Q: What surface does this 93-residue minibinder cover on its target, a MoaD/ThiS family protein from a Clostridia bacterium?

Target: MACFYYSLKTYSAEGSFNIEGKLVLPVQDITLEDFLKEISKKLGEDLNLVSADHGDHLILVNKMRVDWEREKKMLLFDGDQLVWIAPPFGG

Starting binder: SKELEEALKILAEAGAKDLATKVAARFIIFQGNEGKIKDAGPERRRRLMRKNNRVARNIRRLLKELRKEVKSFPDKAELLQKIDVLEDKLDSQ

A model of the two together, with the target as the first chain:
Amino acid sequence: MACFYYSLKTYSAEGSFNIEGKLVLPVQDITLEDFLKEISKKLGEDLNLVSADHGDHLILVNKMRVDWEREKKMLLFDGDQLVWIAPPFGG
Amino acid sequence: SKELEEALKILAEAGAKDLATKVAARFIIFQGNEGKIKDAGPERRRRLMRKNNRVARNIRRLLKELRKEVKSFPDKAELLQKIDVLEDKLDSQ
């Protein structure tokens, strides 16, 4: 069993807004793509966090920005943290 | 505003955490798509608006479930008012 952490965030002119959670999974590791799919299963399949239409979002793993298109298959391990950031409202 | 965050926090603390979290996640997606819509060309804007119409419908369904859940709570009047705040925030966007 490994414990993986996540945050979903957005930023607006009125401040930041986020939710946090964790998944405990019967694996030693998981790809970034599969982890986002597991988060979507927990929160609702209609979220579809892996969609290409979210292409302007930012992904951080352990506080480091990840190039989603290059790094979909990167592995996350026990205790790793993902932050998914929706783009801010445009001006 | 902070009203959205406060309403979701109050609903979660009152015992409706599961539904409040699902609503919050969808507001995050909805607000992100609204930001993209302002800068998008005509075809991308139409696709994003259709996507946000679906997200908004899902939020409204979850708010209906949330209203049903809080009716059995001792502080239901306050909680229903907070759900009204969430619906107003959705309609103003």
């Amino acid at each position: 069993m490994a414990c993986f952490y996540y945050s979903l965030k957005t930023y607006s002119a009125e401040g930041s807004f986020n939710i946090e959670g964790k998944l405990v999974l019967p694996v030693q590791d998981i790809t970034l793509e599969d982890f986002l799919k597991e988060i979507s299963k927990k929160l609702g399949e209609d979220l579809n966090l892996v969609s290409a239409d979210h292409g302007d979002h930012l992904i951080l793993v352990n506080k480091m920005r990840v190039d989603w298109e290059r790094e979909k298959k990167m592995l996350l391990f026990d205790g790793d943290q993902l932050v998914w950031i929706a783009p801010p409202f445009g001006g | 505003s902070k009203e959205l965050e406060e309403a979701l926090k109050i609903l979660a603390e009152a015992g409706a955490k599961d539904l409040a979290t699902k609503v919050a996640a969808r507001f995050i997606i909805f607000q992100g798509n609204e930001g993209k819509i302002k800068d998008a060309g005509p075809e991308r804007r139409r696709r994003l608006m259709r996507k946000n119409n679906r997200v908004a419908r899902n939020i409204r369904r979850l708010l209906k479930e949330l209203r049903k859940e809080v009716k059995s709570f001792p502080d239901k009047a306050e909680l229903l008012q907070k759900i009204d705040v969430l619906e107003d925030k959705l309609d103003s966007q």

A: It covers the target's strands around F17 and W84, a helical stretch bearing L43, D46 and L47, and loops holding D53, D56, P87 and F89. Each edit's effect is inferred from modelling, so structures and outcomes alike are computed, not measured.

Q: Each candidate builds on the running best, initially the starting binder. Does S1D damage binding?

A: It doesn't; predicted binding is stable. At the binder's tip, serine and aspartate both only graze target E14. The edit is dropped.

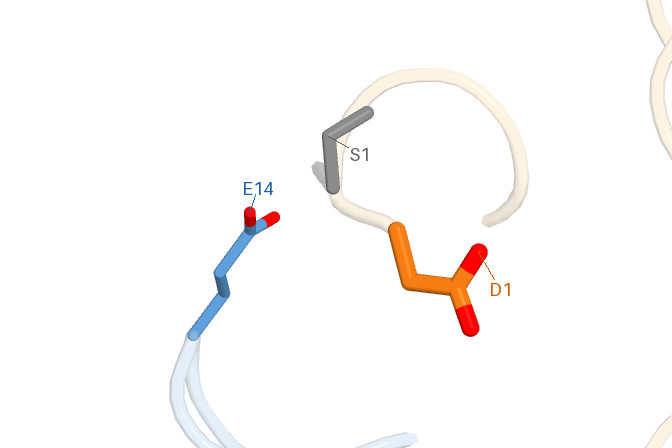
S1D beside target E14, with the old side chain gray, the new one orange and target residues blue. Throughout, dashed lines are the polar contacts of just the one model drawn; the text counts only contacts that most of the models share.

Q: If the binder carried L8A and E34R, would binding strengthen?

A: No, predicted binding would stay about the same. The binder's first helix loses a contact with target F17, and its second loses one with F89. New packing on target L43 and L47 may compensate. Neither edit is kept.

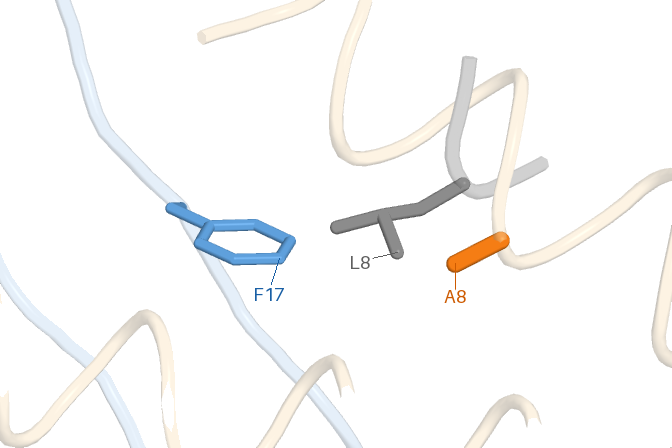
L8A beside target F17.

Q: Does binding rise after E5D, T21L and K36Y?

A: No, the prediction stays flat. Binder D5 still touches target F17, L21 settles against I19, and Y36 adds P88 to the lysine's contacts with D56 and P87. The extra packing brings no net benefit, so the starting binder stays.

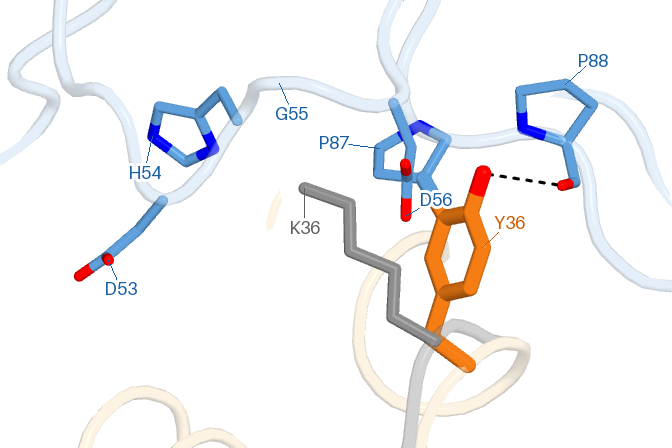
K36Y with target D56, P87 and P88.

Q: What happens to binding with K36Q?

A: It is predicted to improve. In the binder's second helix, glutamine keeps the contact with target P87 but leaves D56, while binder K22 gains L43. A neutral side chain may suit this spot, though the contacts don't explain why. This becomes the running best.

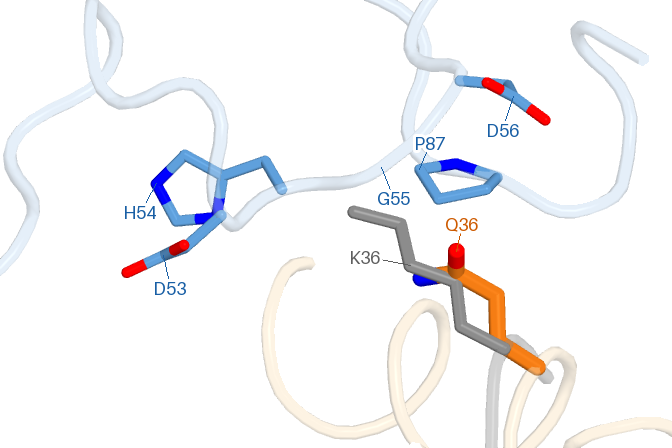
K36Q with target D56 and P87.

Q: In what direction, if any, would R44S move binding?

A: None; the prediction stays put. Binder R44, in the third helix, initially pairs with target D56 but has no stable contact in the running best, so there seems little to lose. Serine makes none either and is not kept.

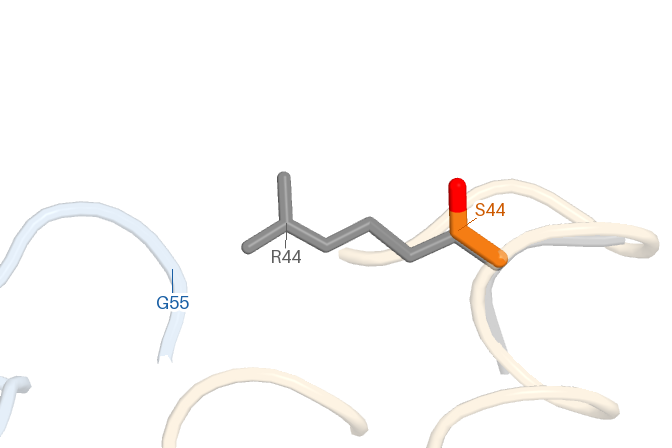
R44S near target G55.

Q: Does R26E damage binding?

A: It does; predicted binding suffers badly. From the binder's second helix, R26 forms a salt bridge with target D46, hydrogen-bonds to the L43 backbone and rests on L47. With glutamate, no reliable pose emerges, plausibly because it cannot donate those bonds and repels D46. Arginine stays.

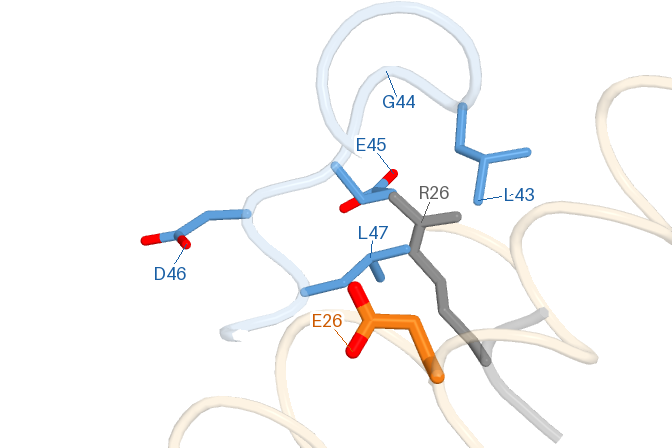
R26E with target L43, D46 and L47.

Q: If the binder carried I29P, would binding strengthen?

A: No, it is predicted to weaken instead. Binder I29 lies against target W84, whereas proline only brushes L47 and A86. Proline probably both removes hydrophobic packing and strains the second helix. Isoleucine stays.

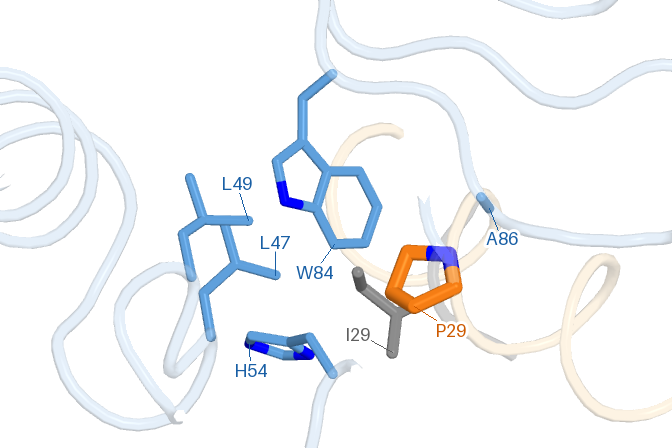
I29P with target L47, W84 and A86.

Q: Does binding rise after L4E, K22S and K51Q?

A: No, it is predicted to fall. Binder E4 puts a charge against target F17, and S22 loses L43. In the third helix, Q51 trades a faint contact with target D53 for hydrogen bonds to the D46 and L47 backbone. No single edit can be blamed, and all are dropped.

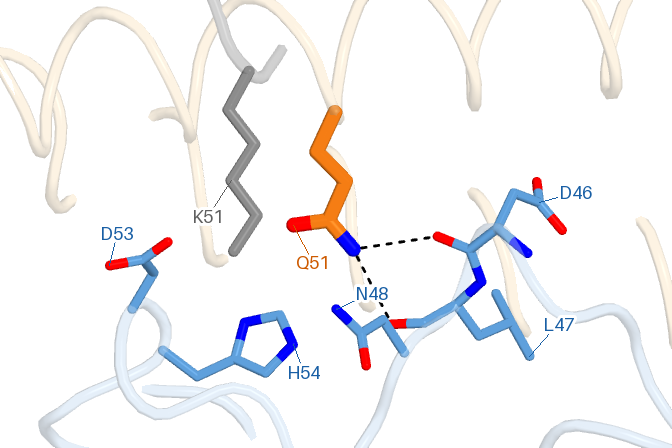
K51Q with target D46, L47 and D53.

Q: What happens with E5D, K22E, A25L and K51Q?

A: Predicted binding deteriorates, and the binder sits differently. Its D5 leaves target F17 for S12, E14 and F89, while E22 loses L43. Binder L25 meets target I19 and L43, and Q51 again bonds to the D46 backbone. The bulkier L25 might force the shift, but that is untested alone. None is kept.

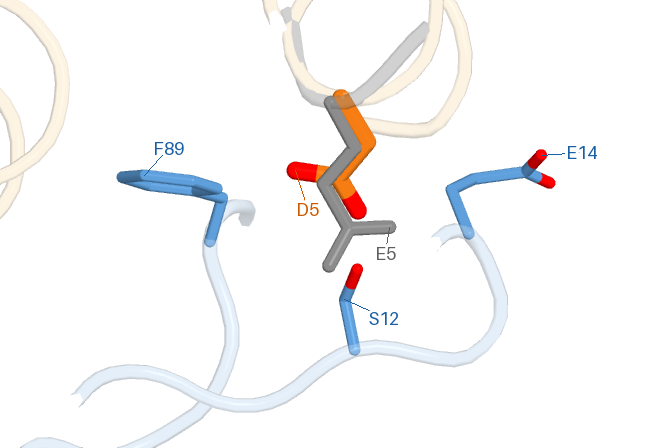
E5D with target S12, E14 and F89, the old binder laid onto the new pose.

Q: Which way would E5H and K51M move binding?

A: Upward, in the prediction. Binder H5 keeps the contact with target F17 while shedding a negative charge, and M51 packs against target H54, where lysine only skimmed D53. Both plausibly suit these rings. Binder R54 also bonds to the target's D46 backbone. The pair joins the running best, sharing the credit.

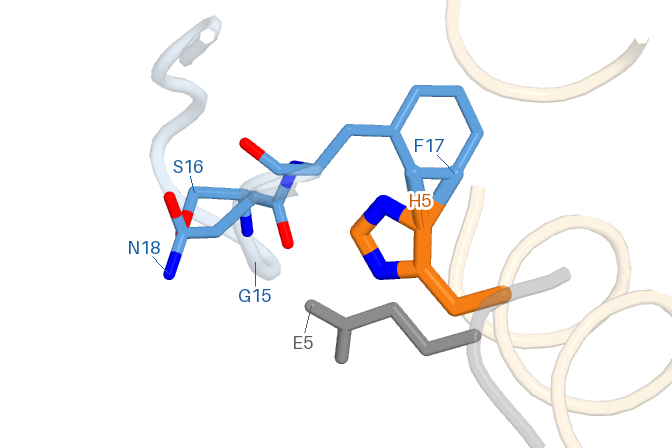
E5H beside target F17.

Q: Do H5Y and M51Q damage binding?

A: They do; predicted binding suffers greatly. Binder Y5 still touches target F17, but Q51 loses H54, and binder R54 loses its backbone bond. Every candidate with Q51 so far fares worse, which casts suspicion on it, though it never appears alone. Both edits are dropped.

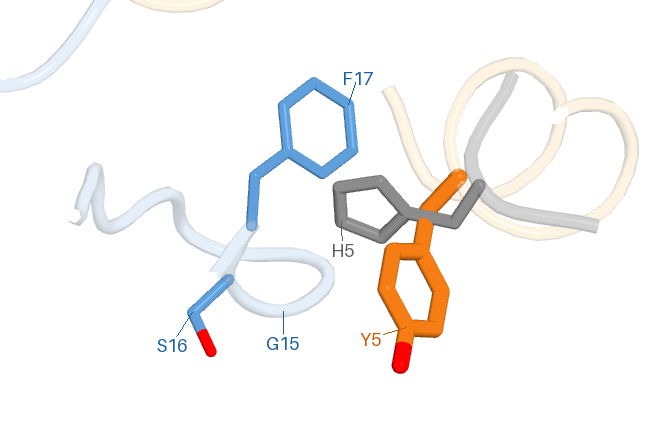
H5Y beside target F17.

Q: If the binder carried A12M, R26H, Q31L and N58S, would binding strengthen?

A: Yes, it is predicted to get stronger. Binder M12 reaches target F17, and L31 offers F89 a more hydrophobic partner than glutamine. Binder H26 and S58 each keep a hydrogen bond to target D46, and H26 still rests on L47, so the salt bridge appears dispensable. Binder I29 also gains target L47 and L49. All four join the running best, their separate effects unknown.

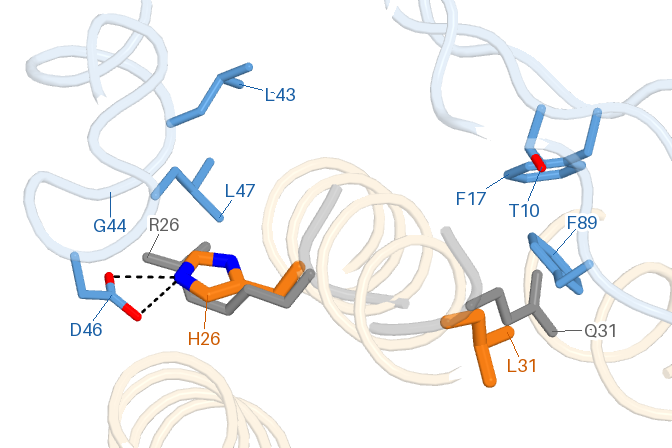
R26H and Q31L with target D46, L47 and F89.

Q: Does binding rise after K2R, L8F and E34Q?

A: Yes, it is predicted to rise. Binder F8 sets an aromatic ring against target F17, which binder L31 now touches too, though M12 and A24 let go. Binder R2 only grazes target E14, and position 34 makes no lasting contact before or after. Rearranged packing around F17 may explain the gain. All three join the running best.

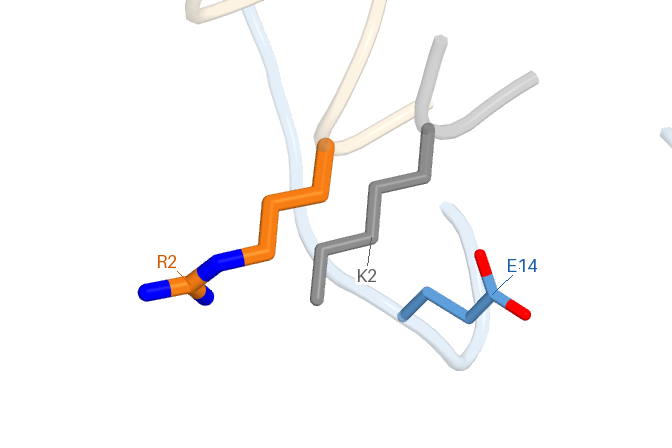
K2R beside target E14.

Q: What happens with H26F, Q36M, M51V and K89M?

A: Predicted binding deteriorates sharply. Binder F26 touches target G44, D46 and L47 but cannot hydrogen-bond to D46. The shorter V51 loses target D53 and H54, M36 spreads onto D56 and H57, and binder M89 loses a faint contact with target F89. The losses at 26 and 51 are plausible causes. Nothing is kept.

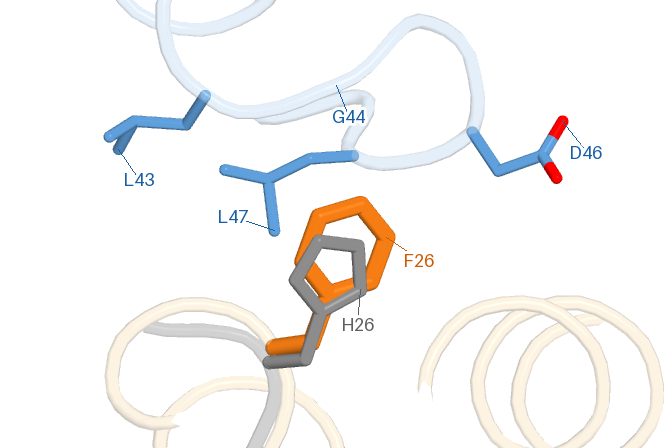
H26F with target G44, D46 and L47.

Q: Which way would S1W, K22H and Q36E move binding?

A: Steeply downward, in the prediction. Binder W1 gains packing on target T10, F17 and F89, and H22 bonds to the K42 backbone. But E36, despite bonding to the backbone of target D56, brings like charges together, and binder I28 and I29 lose contacts. Repulsion or displacement may outweigh the additions. All are dropped.

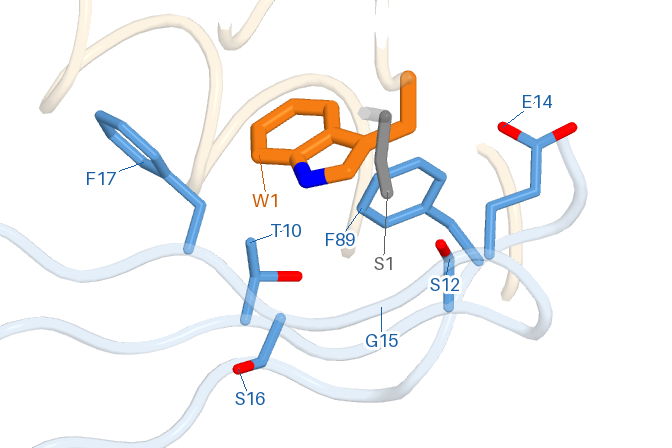
S1W with target T10, E14, F17 and F89.

Q: Does H26Y damage binding?

A: It does; predicted binding suffers severely. Like phenylalanine, tyrosine lies against target G44, D46 and L47 without histidine's hydrogen bond to D46. Its hydroxyl is presumably misplaced for that job. This lone edit suggests that packing cannot replace the bond. Histidine stays.

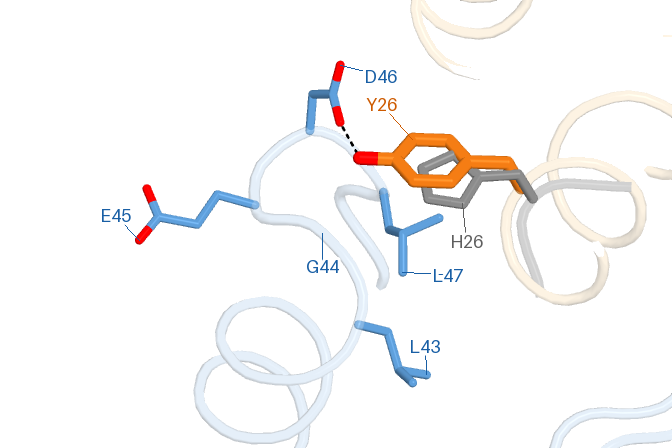
H26Y with target G44, D46 and L47.

Q: Which design is best overall?

A: The one carrying K2R, E5H, L8F, A12M, R26H, Q31L, E34Q, K36Q, K51M and N58S. It is predicted to bind far better than the start, with a confidently modelled interface.

Final binder: SRELHEAFKILMEAGAKDLATKVAAHFIIFLGNQGQIKDAGPERRRRLMRMNNRVARSIRRLLKELRKEVKSFPDKAELLQKIDVLEDKLDSQ

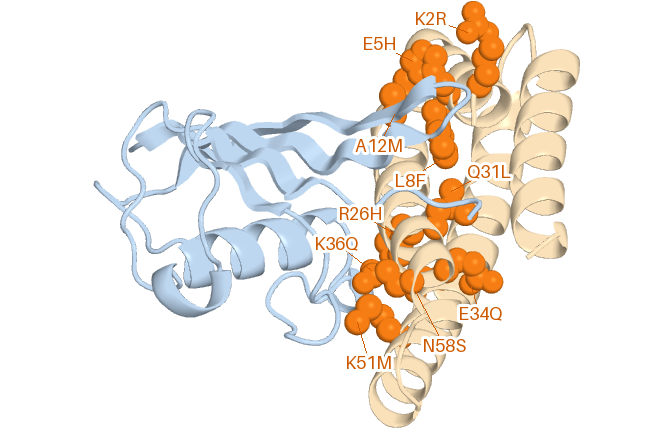
The final complex, with the target pale blue, the binder pale orange and side chains that differ from the start as orange spheres.

Q: What does this target want from a binder?

A: The predictions favor hydrogen-bond donors aimed at target D46: histidine or arginine at binder position 26, supported by serine or asparagine at 58. They also favor largely nonpolar cover for the target's hydrophobic residues. Binder L4, H5, F8, F27 and L31 surround target F17, I28 lies across the strands, and I29 meets L47, L49 and W84. Near the target's loops, they favor neutral glutamine at binder 36 beside P87 and, less certainly, methionine at 51 against H54, with binder R44 and R47 pairing with target D56 and D53.

They disfavor glutamate or tyrosine at binder 26 and proline at 29. On weaker evidence from combined edits, they also disfavor phenylalanine at 26, glutamate at 36, glutamine or valine at 51, and losing binder 22's contact with target L43. Extra contacts alone do not reliably improve predicted binding.